# Shaping a nanobody against a BrnT family toxin

The binder covers a largely hydrophobic patch of strands and neighbouring loops on a BrnT family toxin from Betaproteobacteria, reaching to the target's C-terminus.

Target: MKYEFDPVKNASNIIKHGLSLEDAQWLEWETAYILEDTRKAYPERRYQALGLIEERLHMLVFCMPDSQTIRVISLRKANRREVKIYAENS

Starting nanobody: EVQLVESGGGLVQPGGSLRLSCAASGFNSFIYYMSWVRQAPGKGLEWIGRILLEIFISYNPSLKSLVTISRDNSKNTLYLQMNSLRAEDTATYYCAREKPGTGAMDYWGQGTTVTVSS

This is the structural model for those sequences.
């Protein structure tokens, strides 16, 4: 299993959110709450994961180009509404 | 409506192999931890293993050498491959959906029965 990302997206994510997309590798999948991302008609299926990184809830947008690869699209700390969603579903 | 339907059970001789299927409907099984669990006659439930996203796969250590969990996302279906079967593997096999973050199963299939006998 591997993580990958577009370097241009990584630079944008650092500017917008202060986080490298590399940090997605530390997300706790065991307790993650995952939804399909239907906000737009994306060319590929995208997913949203609410999961802990260093005990802080984050929101990860990702897709899977193959069965063993997570392509990271964006990463940020969860907002208050997302914390409530996570608490209600875990 | 969430549904899980197991299939592929039957009679198999010792040393044989069998592949079970779990067809999910009413939800996208890809984004949940999905488990295989079995119950031998007169025994409690025994967890076999689980899968998330085709890549996060965990097995009961005592069964790891006998089983492989896989899935076909295009069919919303999970599989349990069992090899080198023995009489003690006779059981009803269930698939179940894990409620995120709890370790508890919130939906179960009805099960498929495997009998290992000469």
């Amino acid at each position: 299993m591997k993580y990958e990302f577009d370097p241009v997206k990584n630079a944008s994510n650092i500017i917008k959110h202060g986080l490298s997309l590399e940090d997605a590798q530390w997300l706790e999948w065991e307790t993650a709450y995952i939804l399909e991302d239907t906000r737009k008609a994306y060319p590929e299926r995208r997913y949203q994961a609410l999961g802990l990184i260093e005990e802080r809830l984050h929101m990860l947008v990702f897709c899977m180009p193959d069965s063993q690869t997570i392509r990271v699209i964006s990463l940020r700390k969860a907002n208050r509404r997302e914390v409530k969603i996570y608490a209600e579903n875990s | 409506e969430v549904q899980l339907v197991e299939s592929g059970g039957g009679l198999v001789q010792p040393g044989g192999s069998l592949r079970l299927s779990c067809a999910a409907s009413g939800f996208n099984s890809f984004i949940y931890y999905m488990s295989w669990v079995r119950q031998a006659p007169g025994k409690g439930l025994e967890w076999i293993g689980r899968i998330l996203l085709e890549i996060f796969i965990s097995y009961n250590p005592s069964l790891k050498s006998l089983v492989t969990i896989s899935r076909d996302n295009s069919k919303n279906t999970l599989y349990l491959q069992m090899n080198s079967l023995r009489a003690e593997d006779t059981a009803t096999y269930y698939c179940a959906r894990e409620k995120p973050g709890t370790g508890a199963m919130d939906y179960w299939g009805q099960g498929t029965t495997v009998t290992v006998s000469s």

All structures and binding outcomes here come from computation, not from experiment. Numbering is sequential along each chain, without an antibody scheme. Each round alters the baseline, the best design so far.

## Round 1

Problem: What do L53W and E54D do in CDR2?

Solution: They are predicted to weaken binding. The pose shifts, and W53 adds target W29 and I34 to leucine's partners, F62 and M64. Binder position 54 leaves target S67 for a salt bridge with R45 and a hydrogen bond to Y47, but repulsion from nearby E36 may offset these.

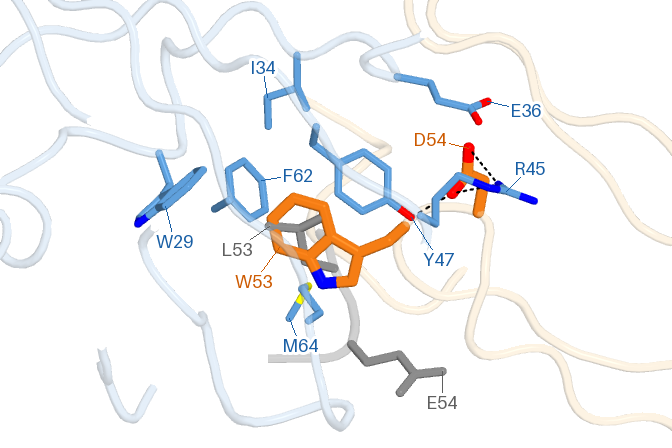
L53W and E54D near target W29, E36, R45 and F62, with old side chains gray, new ones orange and target residues blue. Only one of the repeated predictions is pictured each time, with dashes for its possible hydrogen bonds; the discussion ignores those that don't recur across predictions.

## Round 2

Problem: How does I31L in CDR1 fare?

Solution: I31L is expected to enhance affinity and joins the baseline. Both isomers rest against target I34, L35 and Y47, so leucine's shape may simply suit this hydrophobic surface better. Binder K99 also gains contact with target S90.

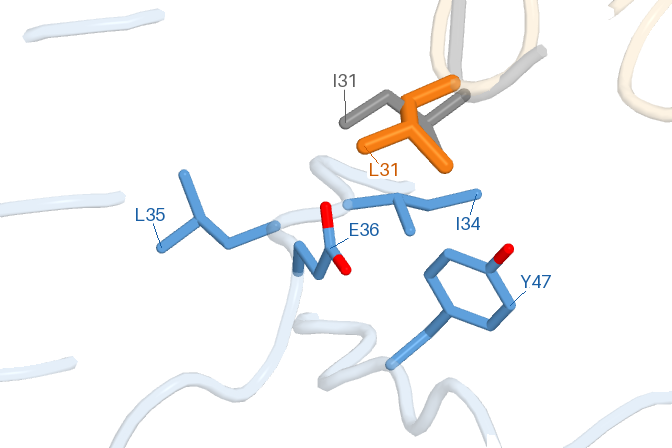
I31L beside target I34, L35 and Y47.

## Round 3

Problem: What follows from L53D, E54R and P100H?

Solution: Together they are predicted to be severely damaging, leaving no reliable pose. The original residues touch target F62 and M64, S67, and Y33, respectively. Placing aspartate against hydrophobic side chains is one plausible cause.

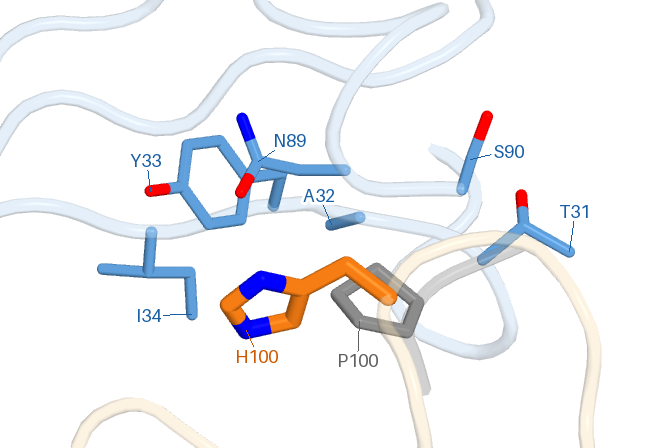
P100H overlaid on the baseline pose, near target Y33 and N89.

## Round 4

Problem: What is the effect of I55Q in CDR2?

Solution: I55Q is expected to reduce affinity sharply. Glutamine keeps isoleucine's contacts with target M1 and Q68 but loses M64 and I70, suggesting that a polar amide suits this greasy site poorly.

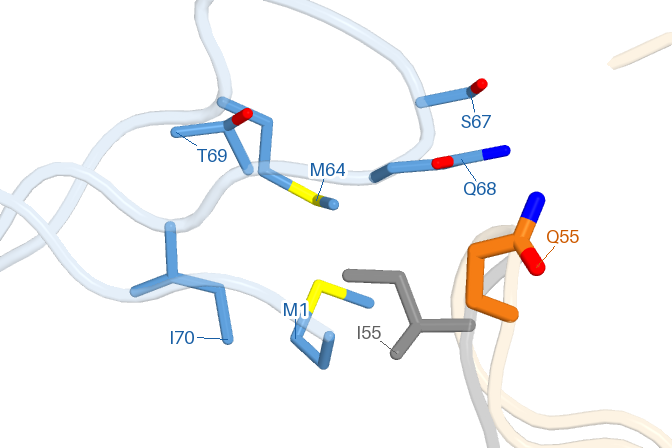
I55Q among target M1, M64, Q68 and I70.

## Round 5

Problem: What happens with binder changes Y33L, P100S and G101I?

Solution: They are predicted to weaken binding greatly. Beforehand, binder Y33 meets target E30, binder P100 meets target Y33, and G101 grazes target T31, Y86 and S90. The variant cannot be placed confidently, so the cause stays unclear.

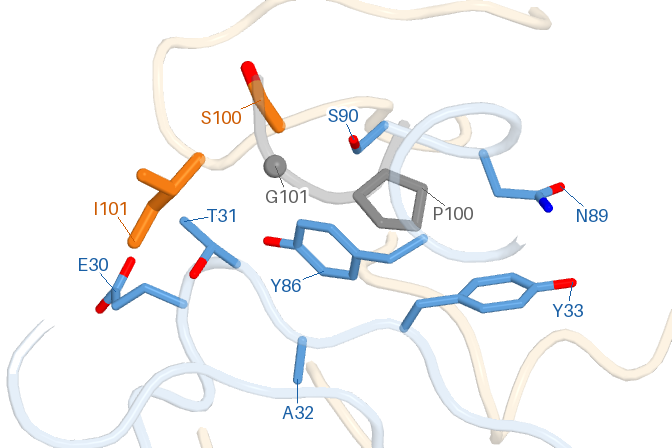
G101I and P100S overlaid on the baseline pose, near target T31, Y33 and Y86.

## Round 6

Problem: How does the binder respond to N28I, Y33F and E54I?

Solution: This set is predicted to be highly damaging, and its placement is uncertain. It removes polar groups beside target E36, E30 and S67, which may prefer polar neighbours, though no change is tested alone.

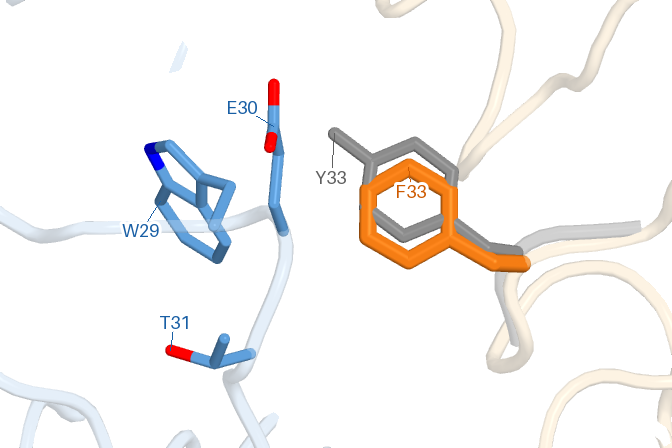
Y33F near target W29, E30 and T31.

## Round 7

Problem: What does G101T do in CDR3?

Solution: G101T is predicted to be tolerated, with no clear gain, so glycine stays. Threonine turns glancing contacts with target Y86 and S90 into packing and hydrogen-bonds to S90. Binder K99 loses that same serine, perhaps cancelling the benefit.

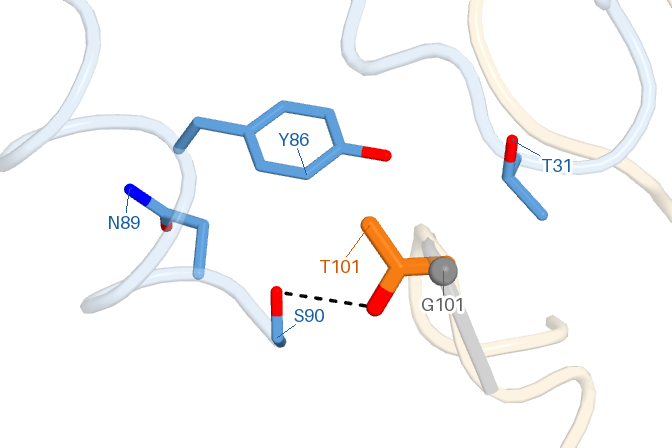
G101T beside target Y86 and S90.

## Round 8

Problem: What comes of pairing Y33W with I55V in the binder?

Solution: The pair is predicted to strengthen binding, and both are kept. Tyrosine leans on target E30, whereas tryptophan covers W29 and E30 and hydrogen-bonds to their backbone. Valine retains target M1, M64 and Q68 but gives up I70. This round cannot separate their contributions.

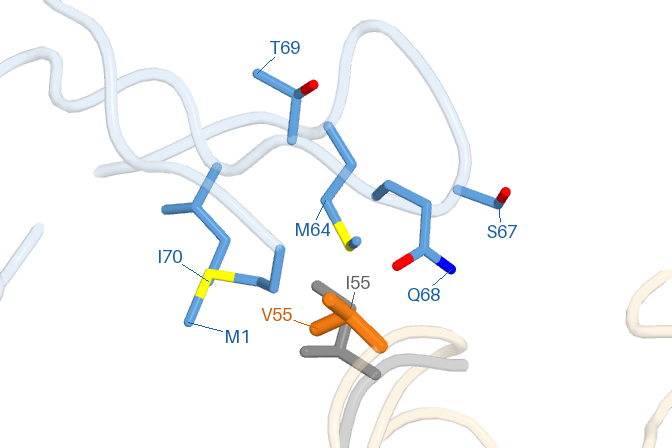
I55V among target M1, M64, Q68 and I70.

## Round 9

Problem: How does L31V compare with the baseline?

Solution: L31V is expected to reduce affinity. The shorter valine reaches target I34 and Y47 but no longer L35, which probably loosens the fit. Binder K99 also loses target S90, and G101 its backbone hydrogen bond with target T31.

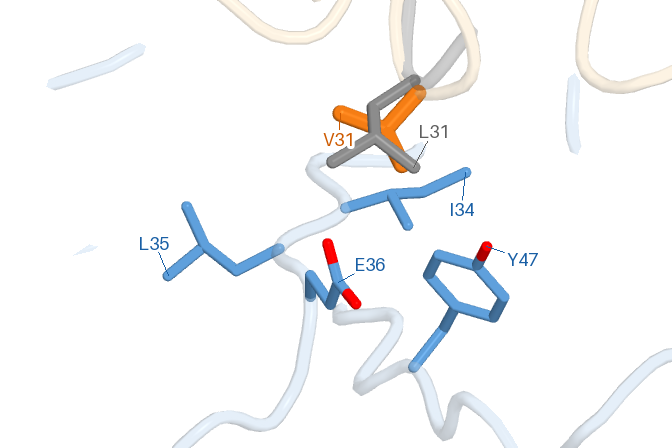
L31V beside target I34, L35 and Y47.

## Round 10

Problem: What results from F30Y and G101P?

Solution: They are predicted to be damaging. Tyrosine preserves phenylalanine's contacts with target Y47 and M64. Proline nestles against target T31, Y86 and S90, but glycine's backbone hydrogen bond with T31 disappears, possibly because proline lacks an amide hydrogen.

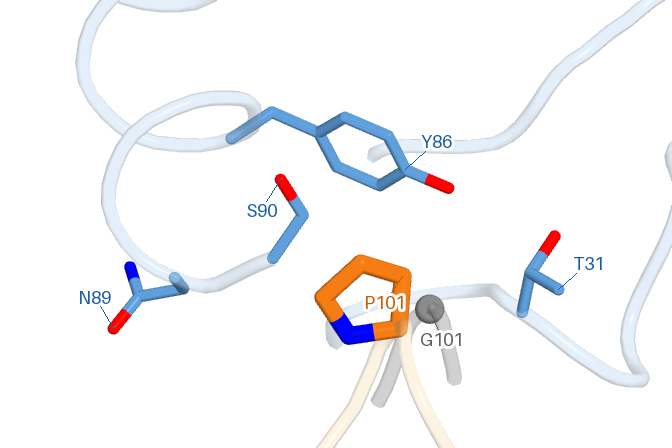
G101P near target T31, Y86 and S90.

## Round 11

Problem: What is the effect of S58T in CDR2?

Solution: S58T is predicted to be neutral and is not adopted. Neither residue makes lasting contact with the target, which likely explains the indifference.

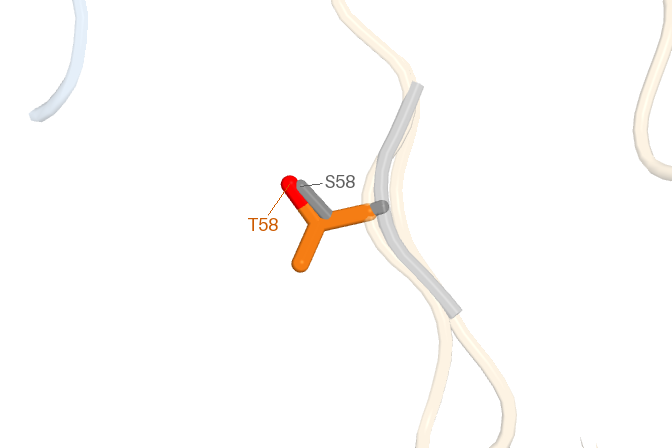
S58T, with no target residue close enough to draw.

## Round 12

Problem: How do F30R, F56M and G101E fare together?

Solution: They are expected to reduce affinity steeply. Arginine trades packing against target Y47 and M64 for a hydrogen bond to Y47. Methionine keeps target M1 and W29 but drops I70. Glutamate engages target Y86 and S90, while the T31 backbone bond vanishes. The new polar contacts apparently cannot repay these losses.

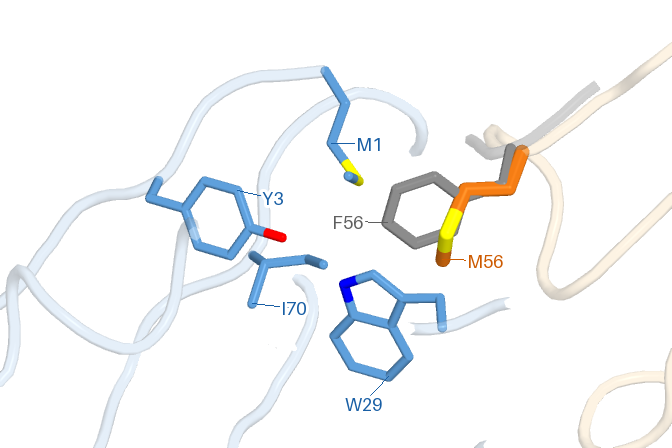
F56M among target M1, W29 and I70.

## Round 13

Problem: What do K99N, P100H and G101F do to CDR3?

Solution: They are predicted to weaken binding. N99 adds a hydrogen bond to the target backbone at S90, and H100 reaches beyond target Y33 to bond with the backbone of Y86 and N89. F101 lies against target Y86 and S90 but forfeits the T31 backbone bond, a loss that may outweigh the additions.

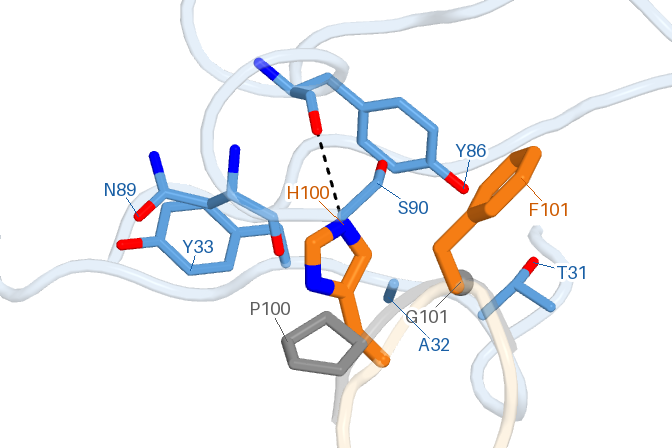
P100H and G101F near target T31, Y33, Y86 and N89.

## Round 14

Problem: What happens when W33Y restores the binder's tyrosine?

Solution: W33Y is expected to reduce affinity. Contact with target E30 survives, but the W29 packing and backbone hydrogen bonds go. Because binder V55 stays, this isolates a benefit from tryptophan, probably through its broader ring and NH donor.

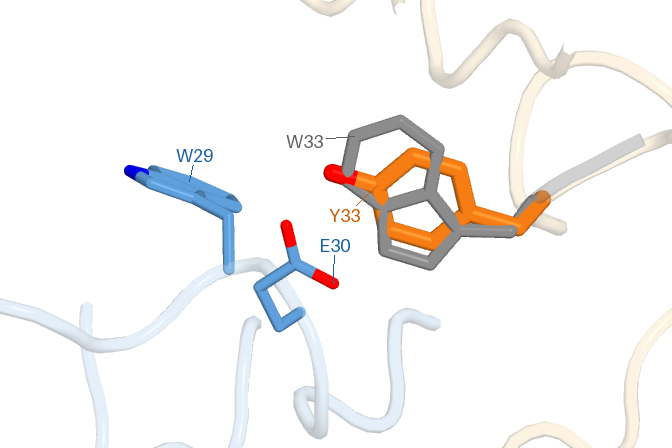
W33Y beside target W29 and E30.

## Round 15

Problem: What follows from L31R and Y32V?

Solution: They are predicted to be severely damaging, and no dependable pose emerges. Binder Y32 only brushes target Y33, so a charge replacing leucine against target I34, L35 and Y47 is the likelier, though unproven, cause.

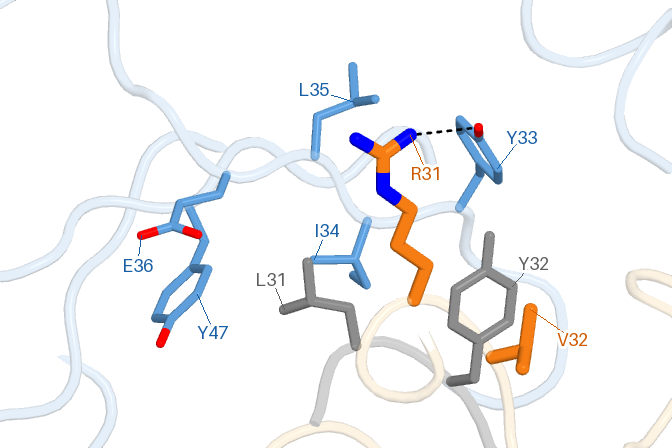
L31R and Y32V near target Y33, I34, L35 and Y47.

## Round 16

Problem: How does L31Y fare?

Solution: L31Y is predicted to weaken binding. Tyrosine retains target I34, L35 and Y47 and adds E36, while CDR2 gains contacts too. The contacts therefore do not explain the decline.

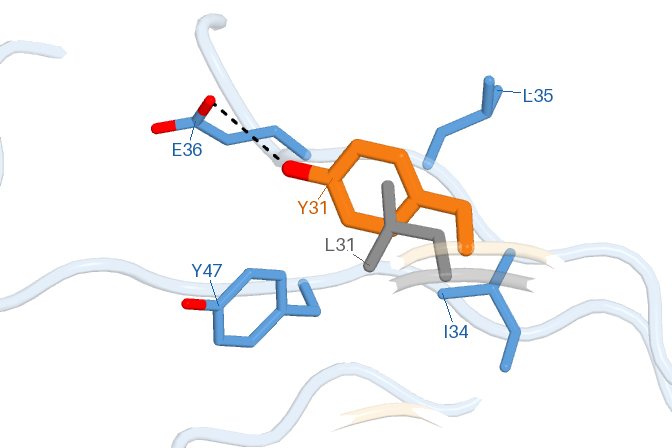
L31Y beside target I34, L35, E36 and Y47.

## Round 17

Problem: What comes of L31N, F56W and P100L?

Solution: The combination is expected to reduce affinity greatly, and its pose is unresolved. Asparagine may be too polar for leucine's site at target I34 and L35, tryptophan may crowd target M1, W29 and I70, and losing proline may loosen CDR3 beside target Y33.

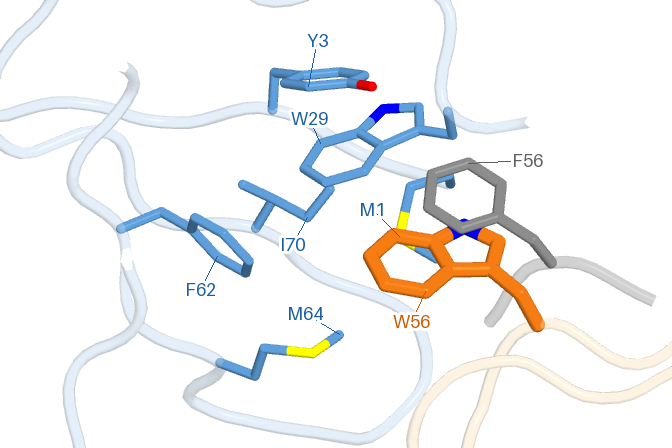
F56W among target M1, Y3, W29 and I70.

## Round 18

Problem: What do E54D, E98S and K99S do together?

Solution: They are predicted to be advantageous and enter the baseline. Binder position 54 eases away from target S67, position 99 releases target S90, and position 98 still has no stable partner. Binder V55 picks up target S67 and I70, while W33 loses its bond to the backbone of target E30. These mixed shifts do not clearly explain the gain, and no single change can be credited.

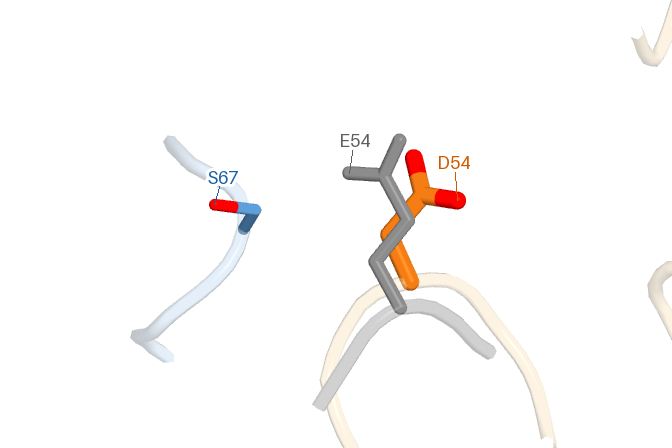
E54D beside target S67.

## What this target wants

The best design comes from round 18 and carries I31L, Y33W, E54D, I55V, E98S and K99S. Together they are predicted to strengthen binding greatly over the start, with a confidently modelled interface.

Final nanobody: EVQLVESGGGLVQPGGSLRLSCAASGFNSFLYWMSWVRQAPGKGLEWIGRILLDVFISYNPSLKSLVTISRDNSKNTLYLQMNSLRAEDTATYYCARSSPGTGAMDYWGQGTTVTVSS

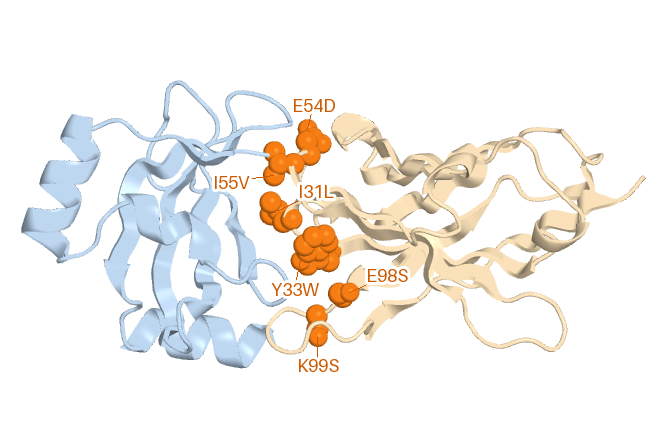
The final complex, with the target pale blue, the binder pale orange and side chains that differ from the start as orange spheres.

The predictions favor a hydrophobic core built from CDR1 and CDR2. Aromatic F30 covers target Y47 and M64. At binder position 31, leucine suits target I34, L35 and Y47 better than isoleucine, valine or tyrosine. Binder L52, L53, V55 and F56 spread nonpolar side chains across target M1, W29, I34, F62, M64 and I70.

Around this core, they favor tryptophan at binder position 33, hydrogen-bonded to the backbone of target W29, while positively charged R50 pairs with target E30. In CDR3, P100 rests on target Y33 and G101 bonds to the backbone of target T31. Small serines suffice at binder positions 98 and 99.

The predictions argue against polar or charged residues at binder positions 30, 31, 53 and 55, although only position 55 is tested alone with a strongly polar replacement. They also discourage trading the G101 backbone bond for extra side-chain contacts, since several variants touch more of the target yet are predicted to bind less well.